Interviewer: What is the target?

Designer: A helix-turn-helix DNA binding domain protein, possibly just one domain of it. The site is mostly helical, with adjoining loops, and mixes acidic side chains with aromatic and other nonpolar ones.

Interviewer: The target sequence is: MMIDPQTRSLTDAGFNLADKIDEWLDGHAGLHAPSTIARGVKANTVEVWQVLQWLEREVMVDADGNGRLRKYGARMSHCYAR

The starting design, an 86-residue minibinder, is: QLEEILREADARIREAVAALDDEDARIAEGAGSLEDFLFFLFKSKSGPARELSRFAHEEAGKLSPEEREELEAFVKERFLRILRRR

How should we read the results?

Designer: Every structure and every effect on binding described here is computed, not measured. Each trial changes one binder residue and is compared with the parent sequence, the best design so far.

Interviewer: What happens with R50P?

Designer: Arg50, in binder helix 4, forms a salt bridge with the target's Asp19. The variant ranks lower and has no reliable binding pose. Proline removes the charge and may also distort the helix.

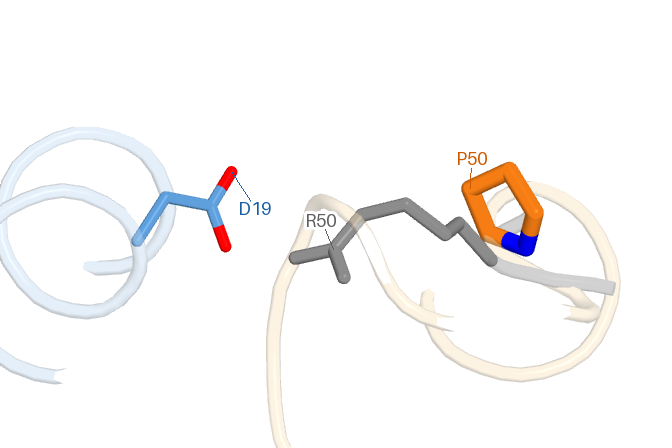
R50P overlaid on the parent's pose near target Asp19, with the old side chain gray, the new one orange and target residues blue. Dashes in these pictures mark polar contacts in a single prediction; the text follows the consensus of the predictions, so the two can differ.

Interviewer: And R68K, in helix 5?

Designer: Arg68 pairs with the target's Glu58. The substitution is predicted to be tolerated, though the parent sequence stays. Lysine makes the same salt bridge, so either positive side chain seems to serve.

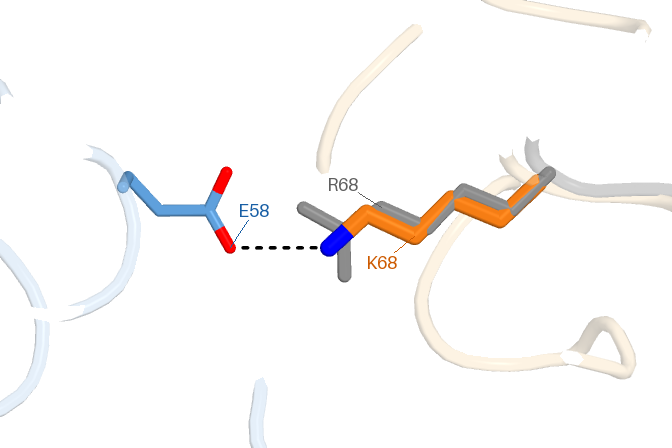
R68K beside target Glu58.

Interviewer: What does I27Q do?

Designer: Ile27, in helix 2, rests against the target's Tyr80. Predicted binding is weaker with glutamine, and the binder's placement becomes uncertain. A polar amide is probably a poor replacement for hydrocarbon against that ring.

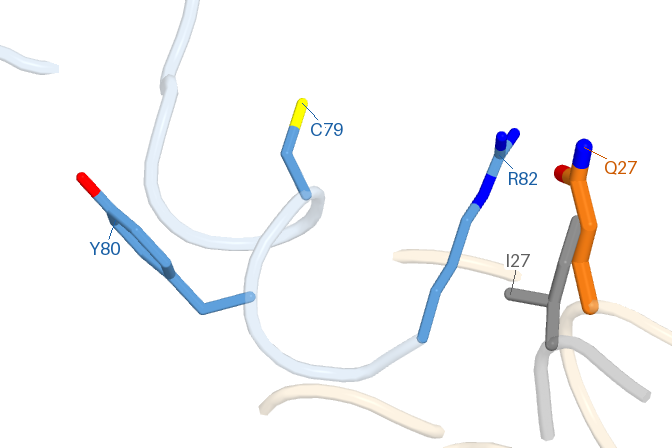
I27Q with target Cys79, Tyr80 and Arg82.

Interviewer: How about D36N, in helix 3?

Designer: Asp36 makes a salt bridge with the target's Arg75 and a hydrogen bond to its Ser77. Computed binding goes down, and no dependable pose emerges. Asparagine has nearly the same shape and can still hydrogen-bond, which points to the negative charge as what matters.

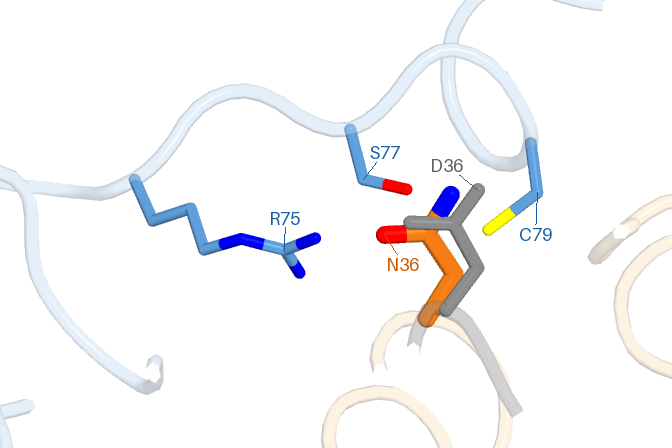
D36N overlaid on the parent's pose, with target Arg75, Ser77 and Cys79.

Interviewer: What about R54I?

Designer: Arg54, in helix 4, pairs with the target's Asp12 and lies against its Phe15. Isoleucine is predicted to impair binding, leaving the complex poorly defined. It might suit an aromatic neighbour, but cannot supply arginine's reach or charge.

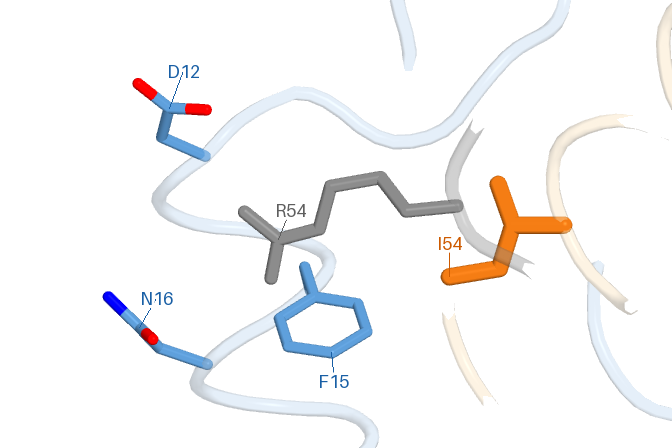
R54I with target Asp12, Phe15 and Asn16.

Interviewer: How does F39I fare?

Designer: Phe39, in helix 3, sits among the target's Met60, Arg75, Ser77 and Tyr80. This variant ranks lower and cannot be placed with confidence. Isoleucine is also hydrophobic, so the broad, flat ring is probably needed to span those neighbours.

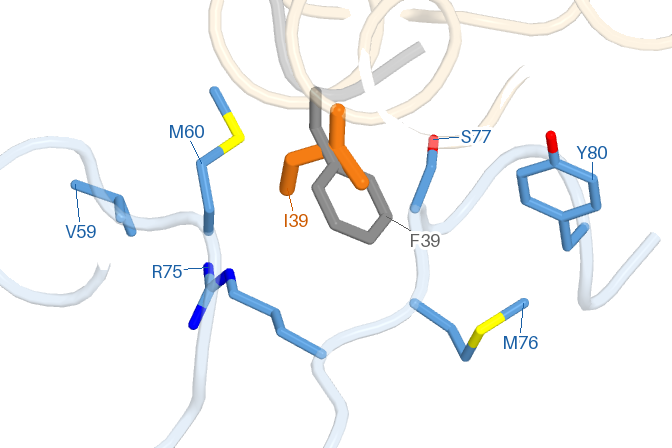
F39I with target Val59, Met60, Arg75, Met76, Ser77 and Tyr80.

Interviewer: And R26A, in helix 2?

Designer: Arg26 donates a hydrogen bond to the backbone of the target's Arg82. Alanine is predicted to be damaging, with no trustworthy pose. A methyl group cannot make that bond, which may help hold this edge of the interface.

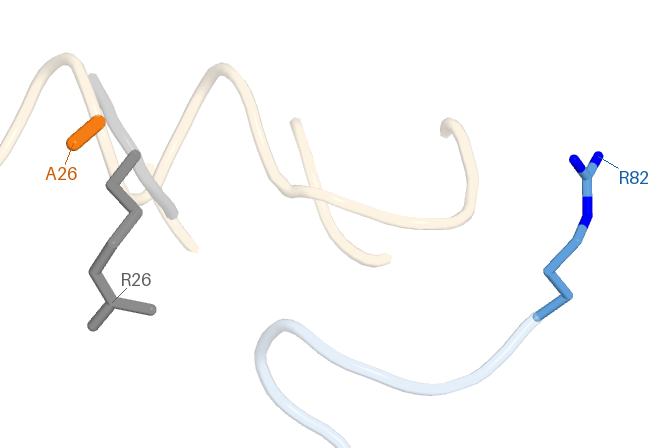
R26A near target Arg82.

Interviewer: What happens with R54V?

Designer: This again replaces the arginine touching the target's Asp12 and Phe15. Predicted binding is weaker, and the arrangement is again uncertain. Valine and isoleucine both lack the charge, and both branch close to the backbone, which helices tend to disfavor. Either feature could contribute.

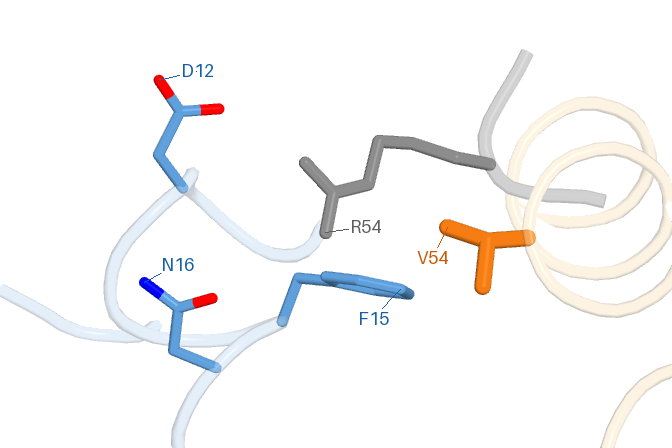
R54V with target Asp12, Phe15 and Asn16.

Interviewer: What does K43L do?

Designer: Lys43, in helix 3, lies against the target's Asp22 and forms salt bridges with both it and Asp26. Computed binding goes down, without a settled pose. Leucine suits a helix, so the likelier problem is leaving two carboxylates without their positive partner.

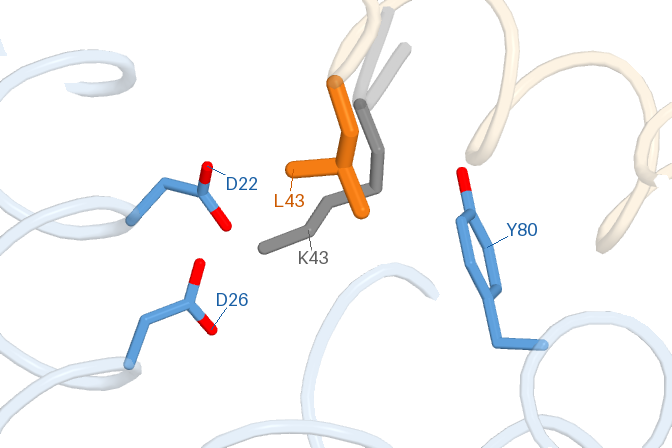
K43L overlaid on the parent's pose, with target Asp22, Asp26 and Tyr80.

Interviewer: How about A31W?

Designer: Ala31, in the loop after helix 2, touches the target's Cys79. The tryptophan variant ranks lower, and its position on the target is unclear. There may be too little room here for a large double ring.

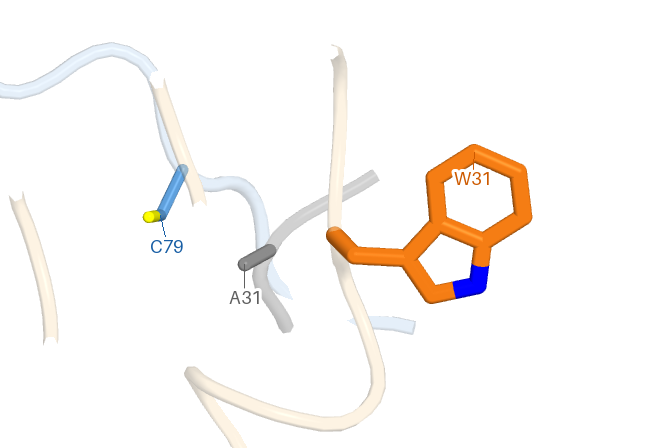
A31W beside target Cys79.

Interviewer: And F42R, in helix 3?

Designer: Phe42 contacts the target's Asp22, Leu55 and Met60. Arginine is predicted to impair binding, and no convincing pose is found. Although an aspartate is nearby, the other two partners are nonpolar, and burying a charge against them is probably costly.

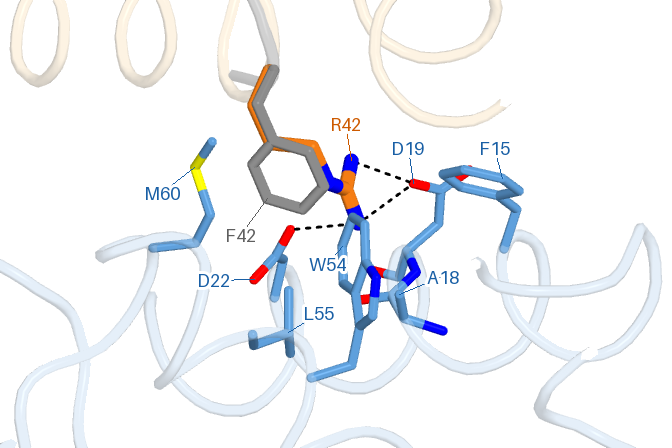
F42R with target Phe15, Ala18, Asp19, Asp22, Trp54, Leu55 and Met60.

Interviewer: What about E58Q?

Designer: The binder's own Glu58, in helix 4, sits close to the target's Asp12, negative beside negative. Predicted binding is much stronger, and this becomes the parent sequence. Gln58 hydrogen-bonds to the target's Asp12 and Leu10 backbone, and packs against its Phe15. Binder Lys43 also gains contact with target Tyr80. The amide likely helps twice, removing repulsion and offering hydrogen-bond donors that a carboxylate lacks.

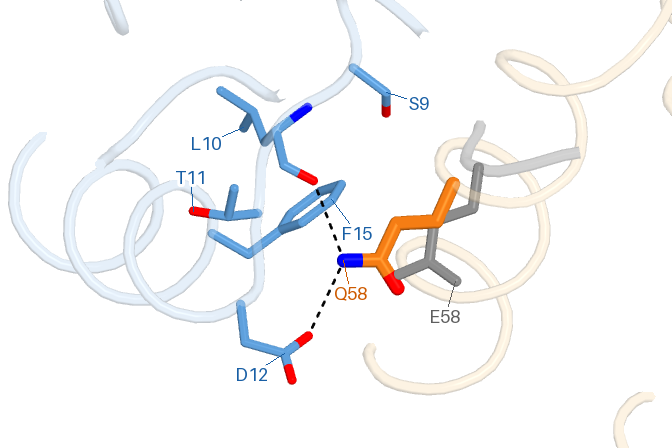
E58Q with target Ser9, Leu10, Thr11, Asp12 and Phe15.

Interviewer: How does K43P fare?

Designer: Lys43 now touches the target's Tyr80 as well as bridging its Asp22 and Asp26. The variant ranks far lower and has no reliable pose. Like leucine, proline gives up both salt bridges, and it probably disrupts helix 3 too.

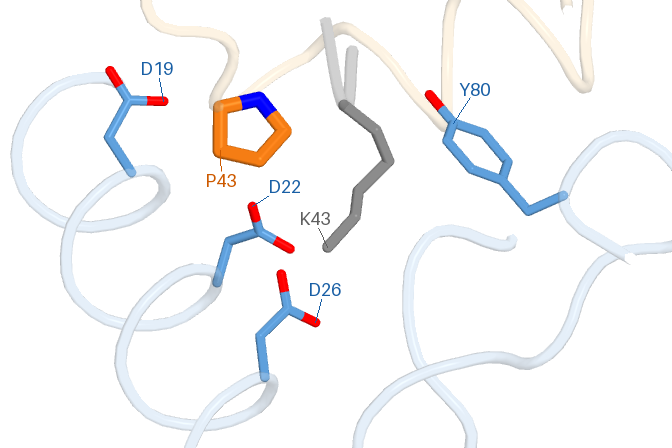
K43P overlaid on the parent's pose, with target Asp19, Asp22, Asp26 and Tyr80.

Interviewer: What happens with G30R?

Designer: In the current parent sequence, Gly30 of helix 2 only grazes the target's Cys79. Arginine is predicted to be advantageous and is carried forward. It packs against Cys79 and hydrogen-bonds to the backbone of the target's Ala81, although binder Lys43 loses its contact with target Tyr80. The long side chain seems to use surface that glycine cannot reach, and may steady the helix.

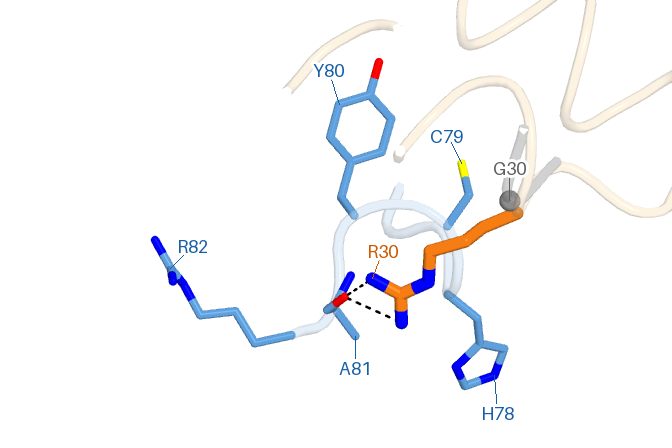
G30R with target His78, Cys79, Tyr80, Ala81 and Arg82.

Interviewer: And I27F?

Designer: Ile27 now lies against both Cys79 and Tyr80 of the target. Computed binding goes down. Phe27 keeps only Tyr80, while binder Ala31, Asp36 and His57 lose contacts with target Cys79, Ser77 and Glu58, respectively. The ring may nudge the binder out of place. Together with the glutamine result, this suggests that both shape and nonpolar character matter here.

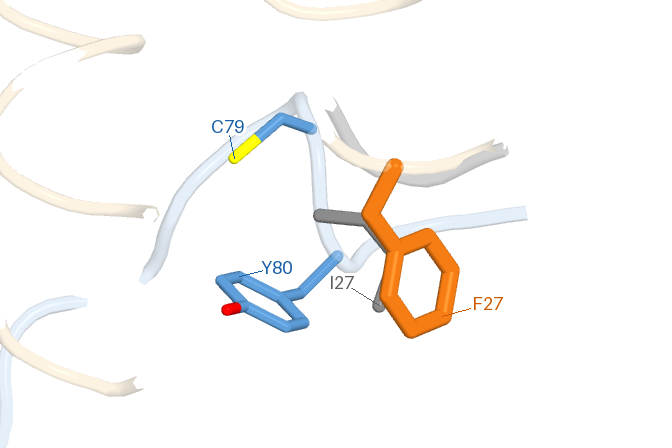
I27F with target Cys79 and Tyr80.

Interviewer: What does H57F do?

Designer: His57, in helix 4, touches the target's Phe15, Trp54 and Glu58, and its backbone hydrogen-bonds to the target's Ser9. The variant ranks higher and becomes the parent sequence. Phe57 keeps that bond and both aromatic neighbours, trading Glu58 for the target's Met60. Binder Phe42, Lys43 and Lys45 also gain packing against target Trp54, Tyr80 and Asp19, respectively. A fully nonpolar ring probably suits this hydrophobic patch better than histidine.

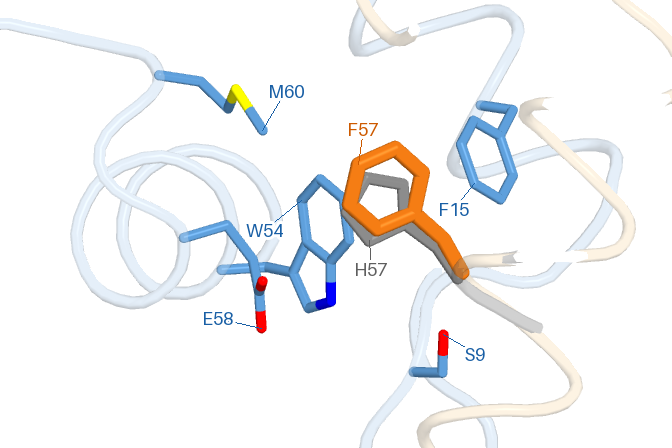
H57F with target Ser9, Phe15, Trp54, Glu58 and Met60.

Interviewer: How about L38M, in helix 3?

Designer: Leu38 has only marginal contact with the target's Met60. Predicted binding is weaker. Methionine makes no more of that contact, and others shift. Binder Arg54, Phe57 and Lys62 gain contacts with target Asp19, Glu58 and Thr7, while binder Asp36, Phe42 and Lys45 lose ones with target Ser77, Trp54 and Asp19. The local contacts do not explain the outcome.

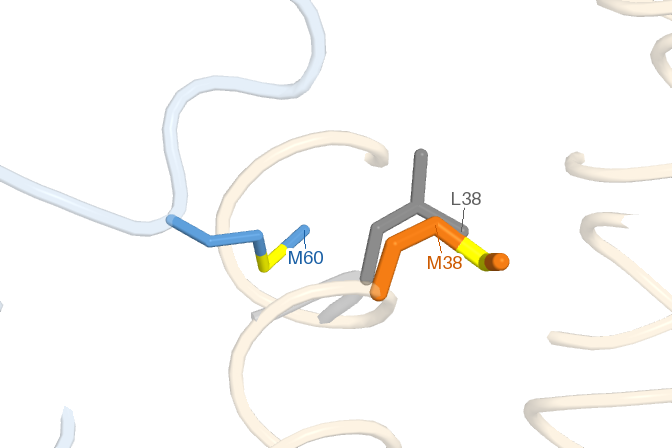
L38M near target Met60.

Interviewer: What about R30V?

Designer: Arg30 packs against the target's Cys79 and hydrogen-bonds to its Ala81 backbone. Valine is predicted to impair binding. It keeps the Cys79 contact but cannot form the bond. Binder Asp36 and Arg50 also lose hydrogen bonds to target Ser77 and the Phe15 backbone, and binder Phe42 leaves target Trp54. Arginine's advantage over both glycine and valine may lie in its length and polar tip.

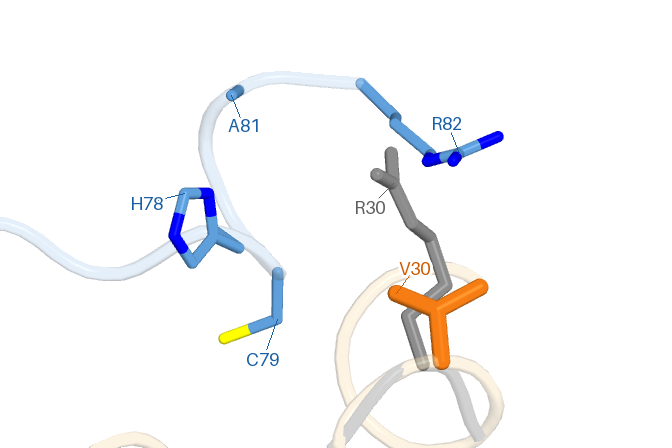
R30V with target His78, Cys79, Ala81 and Arg82.

Interviewer: And D21P?

Designer: Asp21 lies in a binder loop and has no lasting contact with the target. The variant ranks about level, so the parent sequence stays. Proline makes no steady contact either, and a loop away from the interface can plausibly accommodate its rigid backbone.

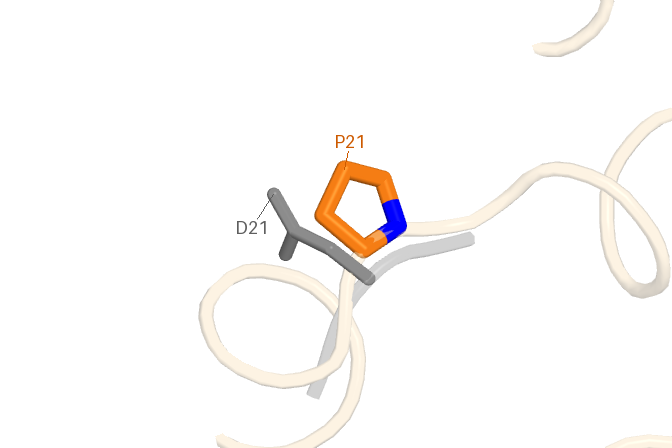
D21P, with no target residue close enough to be drawn.

Interviewer: Which design is best overall?

Designer: The one carrying E58Q, G30R and H57F. It ranks far higher than the start, and its interface is predicted with confidence.

Its sequence is: QLEEILREADARIREAVAALDDEDARIAERAGSLEDFLFFLFKSKSGPARELSRFAFQEAGKLSPEEREELEAFVKERFLRILRRR

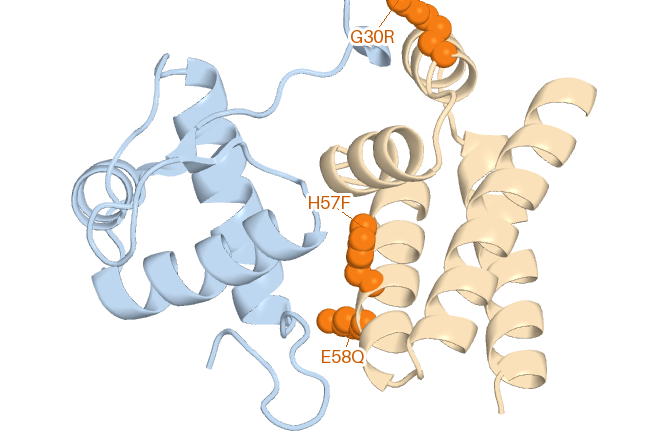
The final complex, with the target pale blue, the binder pale orange and the side chains that differ from the start as orange spheres.

Interviewer: So what does this target want from a binder?

Designer: The predictions favor a nonpolar centre with matched charges around it. Phenylalanines at binder positions 39, 42 and 57 cover the target's Phe15, Trp54, Leu55, Met60 and Tyr80. Beside its Cys79 and Tyr80, they favor binder Ile27 and a small Ala31, with Arg30 reaching the target backbone. Binder Arg26 also appears worth keeping, though it is not among the final contacts.

Positive side chains at binder positions 43, 50 and 54 meet the target's Asp22, Asp26, Asp19 and Asp12, and either arginine or lysine at 68 meets its Glu58. Binder Asp36 supplies a negative partner for target Arg75, while binder position 58 favors a neutral amide beside target Asp12.

The predictions argue against an acid at that position, removing the paired charges, putting charge into the nonpolar centre, placing bulky rings at binder positions 27 or 31, and introducing proline into the contacting helices.